The target is a succinylglutamate desuccinylase/aspartoacylase catalytic domain-containing protein from Methanobacteriaceae.

Target sequence: MIISGIHGNELPPQIAAINLIHKLYELDKEDKIFGTVYIIPFSSPKSTMVNSRWFDGVDLNRATCVDGSITNNILSKIKKLNLNSVGDFHSTSINSMPGKEGIFCTMEPSPESFQIAKYIADSTNSEVLFYKNAGNVYQGALEDECNIALIPAVTCEVLSPNGLAEKEAFEHSIDQMEHYLSYFGIISLD

Starting minibinder sequence: MDDAFYLIVEFSGGKARVINSKSKESPDEVVKKLAKRILKKRAERNKEFSEEQFKELIEIVEKDPR

Folding the sequences together gives this model.
């Protein structure tokens, strides 16, 4: 599953997901999609409408274990659909974490998280942003809770200096999404 | 459109749909309409969001990414 818009102020991946949906719609007509892909372009539309990182004062990427939260509901959907992997797509400014283009991943308990991140990073300008144990650094993040549930997950970040869909940030986010899908053989990038 | 917090788009076996929508429109049309509504509300609620920035984002949303 491709997810964007957990933070409503992070436009590049949300706009990238819309353009990816259009591109996949055209590829599907040509029988060039292999397997199944799910996309959530706007995980928190209300937060995006008000340009907010927060949903009602809550950081949704720390609330995945909070019953009834948007990210808790997304995790429940991921489990119900029996998905093989989750990619969560974000943007960052220079003065925030990570403040650069990168792919967050973990090793325990879902070591494929690291393999997915390495594949994307080897094919893009992204750096691998590794921490060993899911849930230890970013408690309640969607990536971490997926990895804890043995669903390999990564968090992809693009640099967006102004928090807009800057051309570079948008193009790099699509590139991350496409390489994520290519790792699973869902699309070909040839 | 339903008051659901988010839409899920599925591509599977030459079939594309929005799994939490009853719309007869294509998934591409449904998502573009939602994106335009969200971006319009964002432009109305954020004084620093220029009309030029809004028009640029709408053009990106409507354009085929080639």
């Amino acid at each position: 599953m491709i997810i964007s818009g957990i933070h409503g102020n992070e436009l590049p991946p949300q706009i990238a997901a819309i353009n990816l949906i259009h591109k996949l719609y055209e590829l599907d007509k040509e029988d060039k999609i292999f397997g199944t892909v799910y996309i959530i372009p706007f995980s928190s539309p209300k937060s995006t409408m008000v340009n907010s990182r927060w949903f009602d004062g809550v950081d949704l990427n720390r609330a995945t274990c909070v019953d009834g939260s948007i990210t808790n509901n997304i995790l429940s959907k991921i489990k119900k659909l029996n998905l093989n992997s989750v990619g969560d797509f974000h943007s960052t400014s220079i003065n925030s974490m990570p403040g650069k283009e990168g792919i967050f991943c973990t090793m325990e308990p879902s070591p494929e998280s690291f393999q997915i991140a390495k594949y994307i990073a080897d094919s893009t300008n992204s750096e691998v942003l590794f921490y060993k144990n899911a849930g230890n650094v970013y408690q309640g993040a969607l990536e971490d809770e997926c990895n804890i549930a043995l669903i390999p997950a990564v968090t992809c970040e693009v640099l967006s200096p102004n928090g807009l869909a800057e051309k570079e940030a948008f193009e790099h986010s699509i590139d991350q999404m496409e390489h994520y899908l290519s790792y699973f053989g869902i699309i070909s990038l040839d | 459109m339903d008051d659901a917090f988010y839409l899920i788009v599925e591509f599977s076996g030459g079939k594309a749909r929005v799994i939490n929508s009853k719309s007869k429109e294509s998934p591409d049309e449904v998502v573009k309409k939602l994106a335009k509504r969200i971006l319009k509300k964002r432009a109305e609620r954020n004084k620093e969001f220029s009309e030029e920035q809004f028009k640029e984002l709408i053009e990106i949303v409507e354009k085929d990414p080639r």

Every structure and binding effect described here is a computational prediction, not a measurement.

The first design puts leucine in place of the binder's Asp28 and lysine in place of Arg45, both in its first helix. Asp28 hydrogen-bonds to target His22 and lies against Tyr25, while Arg45 rests on target Val50. Introduced into this binder, the pair is a predicted improvement for binding and becomes the current lead. Leu28 covers His22 and Tyr25, with a backbone hydrogen bond to the latter, and Lys45 only grazes the target. A nonpolar side chain may suit those rings better, though neither substitution is tested alone.

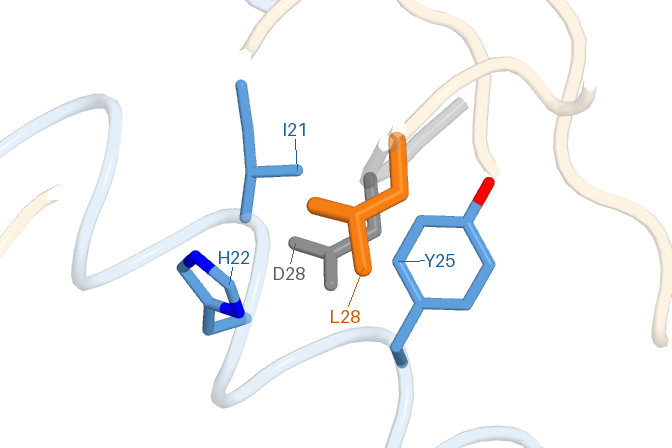
Leucine (new, orange) in place of binder Asp28 (old, gray), with target Ile21, His22 and Tyr25 in blue. In every panel, a dashed line is a polar contact in that particular model; the text goes by what most predictions agree on, which may be fewer bonds.

The next design has valine in place of Ser12, which hydrogen-bonds to target Thr36, and proline in place of Leu57, which touches target Ile15 and Ala165. Versus the current lead, it is predicted to bind far worse. Valine still meets Thr36 but cannot make a side-chain hydrogen bond. Pro57 shifts toward target Leu11 and, lacking an amide hydrogen, probably distorts the binder's second helix.

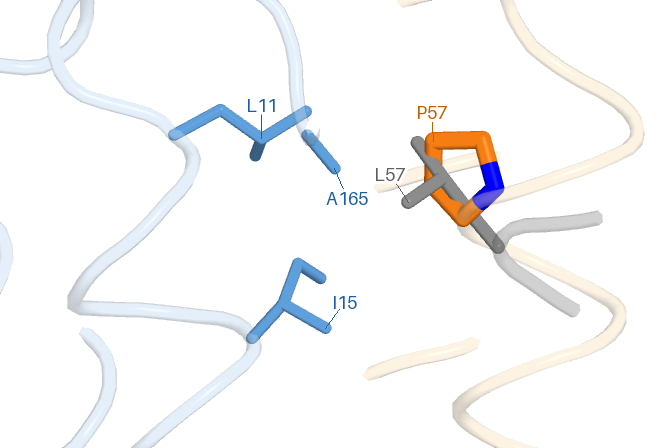
Proline in place of binder Leu57, with target Leu11, Ile15 and Ala165.

Asparagine goes in place of both Gly14, a loop residue skimming target Asp28, and Val61, whose backbone hydrogen-bonds to target His22. The computed effect on binding, judged against the current lead, is a reduction. Asn14 gains a hydrogen bond to target Asp31, but Asn61 loses the bond to His22, and binder Ile60 leaves target Ile15. Asparagine is a poor helix former and may loosen this end of the second helix.

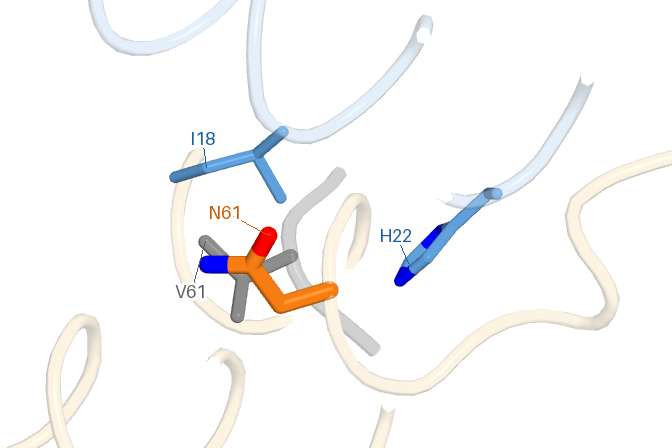
Asparagine in place of binder Val61, with target Ile18 and His22.

Another design has aspartate in place of Ala4, a loop residue on target Phe55, and histidine in place of Leu34, a helix residue on target Phe42. Under these substitutions, the binder's predicted affinity moves upward, and this becomes the current lead. Asp4 lies against target Lys46, while His34 only brushes Phe42 and Pro45. Elsewhere, binder Arg42 gains a hydrogen bond to the backbone of target Thr48, and Val61 reaches target Ile18. The gain may come from this overall reseating and cannot be assigned to either substitution.

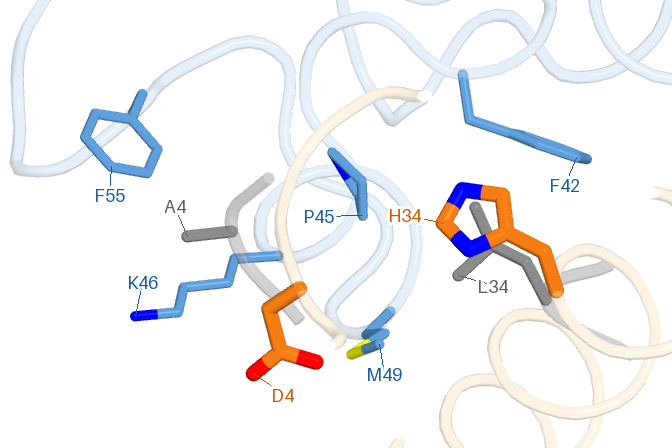
Aspartate in place of binder Ala4 and histidine in place of Leu34, with target Phe42, Pro45, Lys46, Met49 and Phe55.

Histidine in place of Asp2 and alanine in place of Leu7 alter the binder's opening loop. Asp2 has no lasting contact, and Leu7 is at the fringe of target Ile39, Ile40 and Pro41. With both, modelled affinity for the target goes down. His2 reaches target Phe55 and Ala7 stays peripheral, but binder Asp4 leaves Lys46 and Tyr6 leaves target Ile70 and Ile74. The loop appears to shift, perhaps because leucine helps hold its shape.

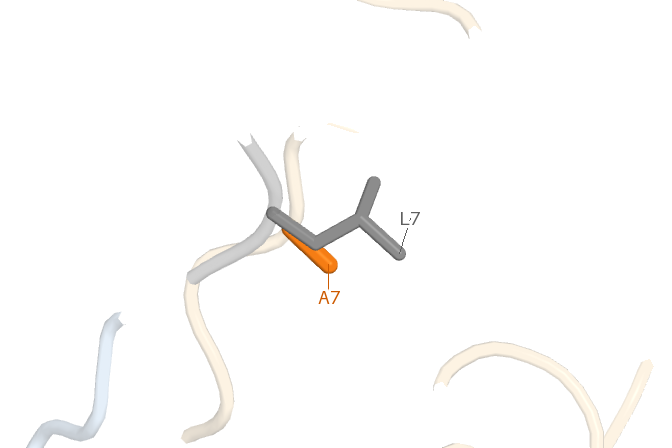
Alanine in place of binder Leu7, with no target residue near enough to draw.

Next come valine in place of Phe5, which skims target Pro45 and Asn73, and tyrosine in place of Phe11, a strand residue nestled among target Ile21, Leu24, Tyr25, Ile33 and Ile39. Together they are a predicted setback for binding. Val5 remains marginal. Tyr11 hydrogen-bonds to the backbone of Ile21 but gives up packing against Ile21 and Ile39. A hydroxyl probably fits this greasy pocket poorly, even with a partner to bond to.

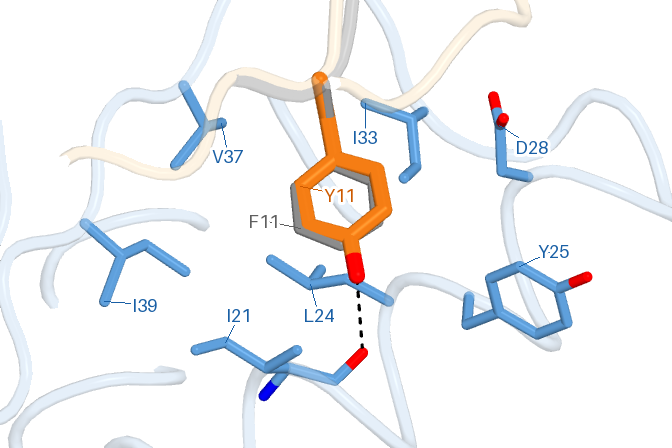
Tyrosine in place of binder Phe11, with target Ile21, Leu24, Tyr25, Ile33 and Ile39 among the residues drawn.

The following design has arginine in place of Lys41, which lies on target Met49, and methionine in place of Ile60, which lies on target Ile15 and Phe170. Versus the current lead, it is expected to bind about equally well and is not carried forward. Both new residues keep the same partners, probably because one remains long and basic and the other hydrophobic.

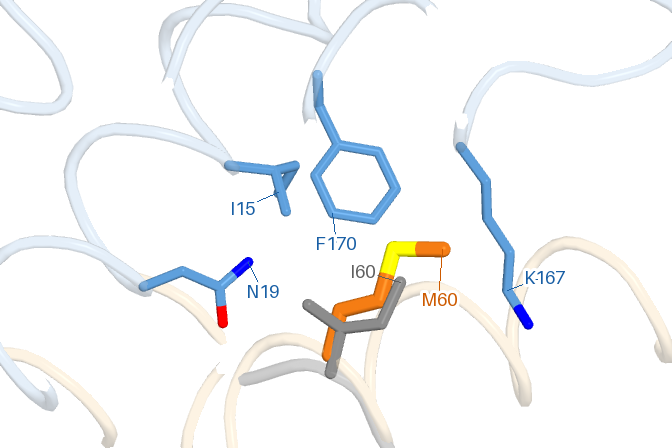
Methionine in place of binder Ile60, with target Ile15, Asn19, Lys167 and Phe170.

In the binder's strands, isoleucine goes in place of Val9 and glutamate in place of Lys15. Val9 touches target Ile21 and pairs its backbone with Ile39, while the backbone of Lys15 hydrogen-bonds to target Asp28. The predicted effect on binding is neutral, so the current lead stands. Ile9 adds a contact with target Pro41, and both backbone interactions persist. Position 15 binds through its main chain, which may explain why reversing its charge matters little.

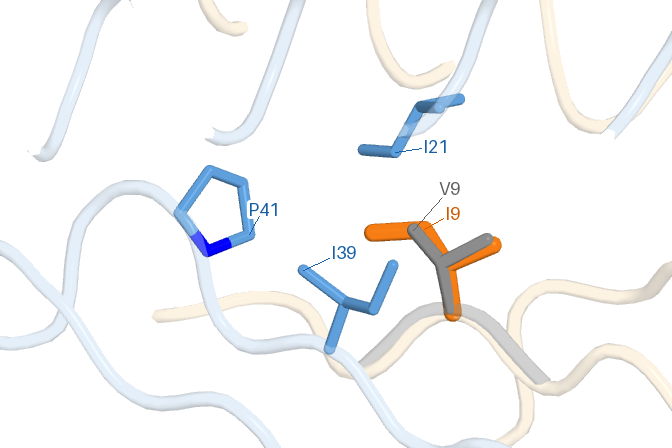
Isoleucine in place of binder Val9, with target Ile21, Ile39 and Pro41.

Alanine in place of Leu57 comes with glycine in place of Lys63. Leu57 rests on target Ile15 and Ala165, and Lys63, just past the second helix, hardly reaches target Asn19. Under this pair, the binder's computed affinity moves upward, giving a new current lead. Ala57 keeps Ile15, and the backbone of Gly63 hydrogen-bonds to target His22. Binder Gln53 and Ile60 gain contacts with target Leu164 and Asn19, respectively. A small, helix-friendly residue and a flexible turn may together let the helix settle closer.

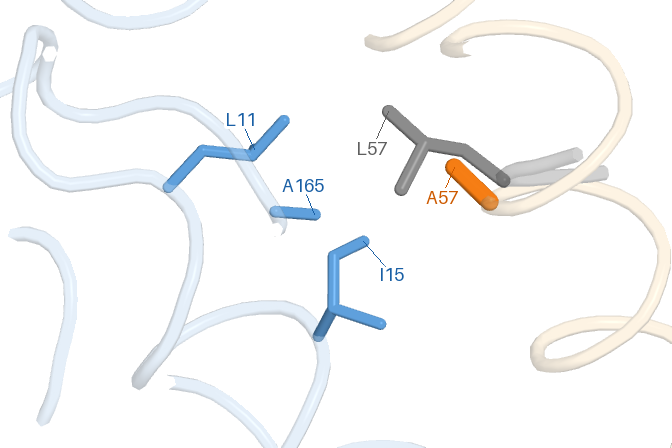
Alanine in place of binder Leu57, with target Leu11, Ile15 and Ala165.

The next design has phenylalanine in place of Tyr6 and valine in place of Arg42. Tyr6 sits among target Ile40, Ser43, Ile70 and Ile74 and hydrogen-bonds to Asn73. Arg42 hydrogen-bonds to target Asn51 and the backbones of Gly8 and Thr48. With these substitutions, predicted affinity for the target goes down. Phe6 keeps the packing but loses the Asn73 bond, and Val42 touches only Thr48 and Met49. The missing hydrogen bonds are the likely cause, though each position's share is unknown.

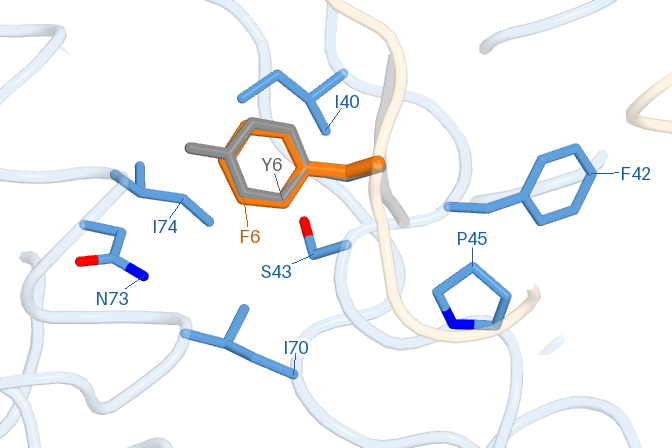
Phenylalanine in place of binder Tyr6, with target Ile40, Ser43, Ile70, Asn73 and Ile74 among the residues drawn.

Early in the first helix, glutamine goes in place of Pro27 and aspartate in place of Lys32. The old residues only brush target Tyr25 and His22, respectively. In this binder, the pair is a modelled setback for binding. Gln27 stays marginal and Asp32 gains a hydrogen bond to His22, but binder Leu28 loses its bond to Tyr25 and Leu39 leaves target Leu11. The helix may sit less well, since proline suits a helix's start and aspartate is unfavorable farther in.

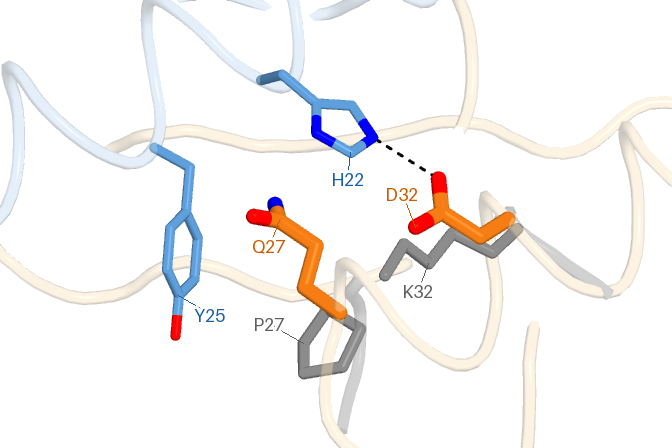
Aspartate in place of binder Lys32 and glutamine in place of Pro27, with target His22 and Tyr25.

Glutamate in place of Asp4, which lies against target Lys46, is paired with lysine in place of Gly14, at the edge of target Asp28. Versus the current lead, this design is predicted to bind about as well and is set aside. Glu4 only skims Lys46, and Lys14 forms no steady salt bridge with Asp28. Both positions seem too peripheral for these charges to matter much.

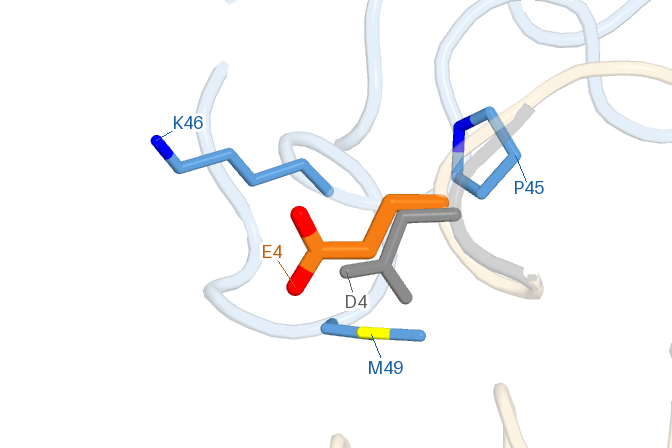
Glutamate in place of binder Asp4, with target Pro45, Lys46 and Met49.

Two loop residues are shortened, with valine in place of Ile8 and aspartate in place of Glu48. Ile8 touches target Tyr38, Ile40 and Lys77, and Glu48 hydrogen-bonds to target Asn51. The computed effect on binding is neutral, leaving the current lead unchanged. Val8 keeps the same partners, while Asp48 loses the Asn51 bond, which therefore looks dispensable.

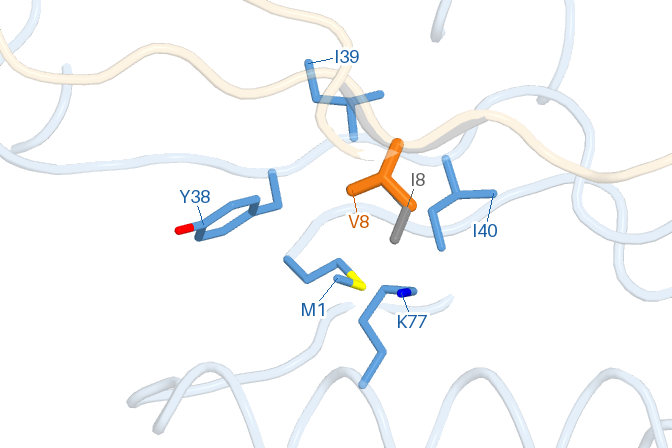
Valine in place of binder Ile8, with target Met1, Tyr38, Ile39, Ile40 and Lys77.

Another design has aspartate in place of Leu7, bordering target Ile39, Ile40 and Pro41, and alanine in place of Val31, bordering target Ile18 and Ile21. Under these substitutions, the binder's predicted affinity moves downward. The new residues are just as marginal, so their own contacts do not explain the result. Binder Ala16 leaves target Tyr25 and Ile19 leaves target Leu81, suggesting that the old hydrophobic side chains support the binder's fold.

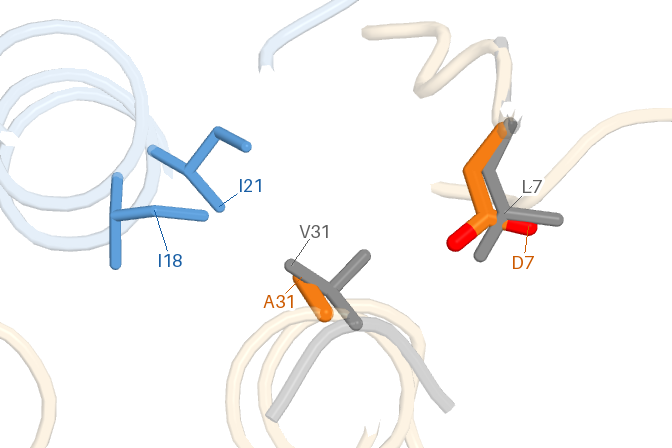
Aspartate in place of binder Leu7 and alanine in place of Val31, with target Ile18 and Ile21.

Lysine goes in place of Asp4, beside target Lys46, and isoleucine again in place of Val9, which touches target Ile21 and pairs with Ile39. With this pair, expected affinity for the target holds steady, and neither substitution is kept. Lys4 only grazes Lys46, while Ile9 keeps the strand pairing and adds side-chain contact with Ile39. Tolerance of either charge at position 4 argues against an important attraction to Lys46.

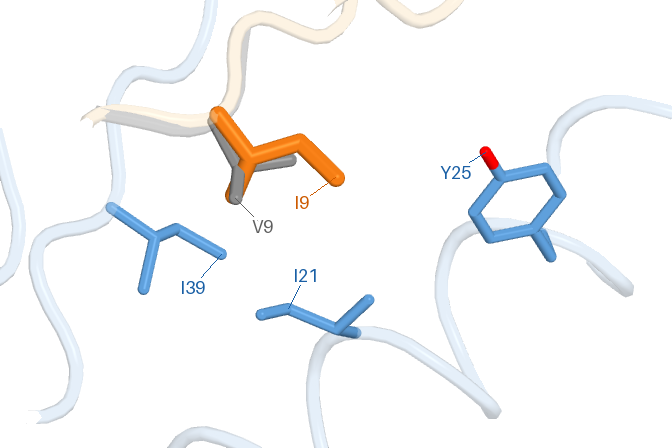
Isoleucine in place of binder Val9, with target Ile21, Tyr25 and Ile39.

The best design overall carries Asp4, Leu28, His34, Lys45, Ala57 and Gly63. It is predicted to bind far better than the starting binder, and its modelled interface is a confident one.

Final sequence: MDDDFYLIVEFSGGKARVINSKSKESPLEVVKKHAKRILKKRAEKNKEFSEEQFKEAIEIVEGDPR

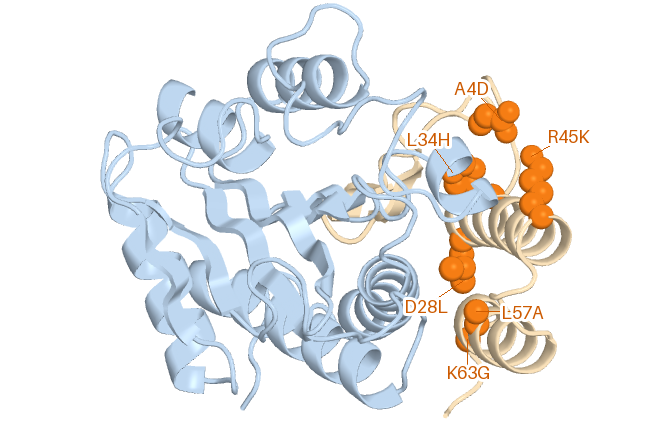
The final complex, with the target in pale blue, the binder in pale orange and side chains that differ from the start as orange spheres.

Against this target, the predictions favor a binder strand paired with target Val37 and Ile39, carrying valine or isoleucine at position 9, Ser12 beside target Thr36, and Phe11 in the hydrophobic pocket around target Ile21 and Leu24. Ahead of the strand, they favor Tyr6 for both packing and hydrogen bonding, and a branched nonpolar residue at 8. In the first helix, they favor Leu28 over target His22 and Tyr25, and Arg42 reaching target Gly8, Thr48 and Asn51. The second helix does best with small Ala57 and a hydrophobic residue at 60 against target Ile15, followed by Val61 and Gly63 offering their backbones to target His22.

Charge at binder positions 4 and 15 appears to matter little. Because substitutions come in pairs, the cautions are inferences: avoid proline or asparagine in the second helix, a hydroxyl at position 11, and stripping the hydrogen-bonding groups from positions 6, 12 and 42. Residues with little target contact, such as Leu7, Pro27 and Val31, are also best kept, since they may hold the interface in shape.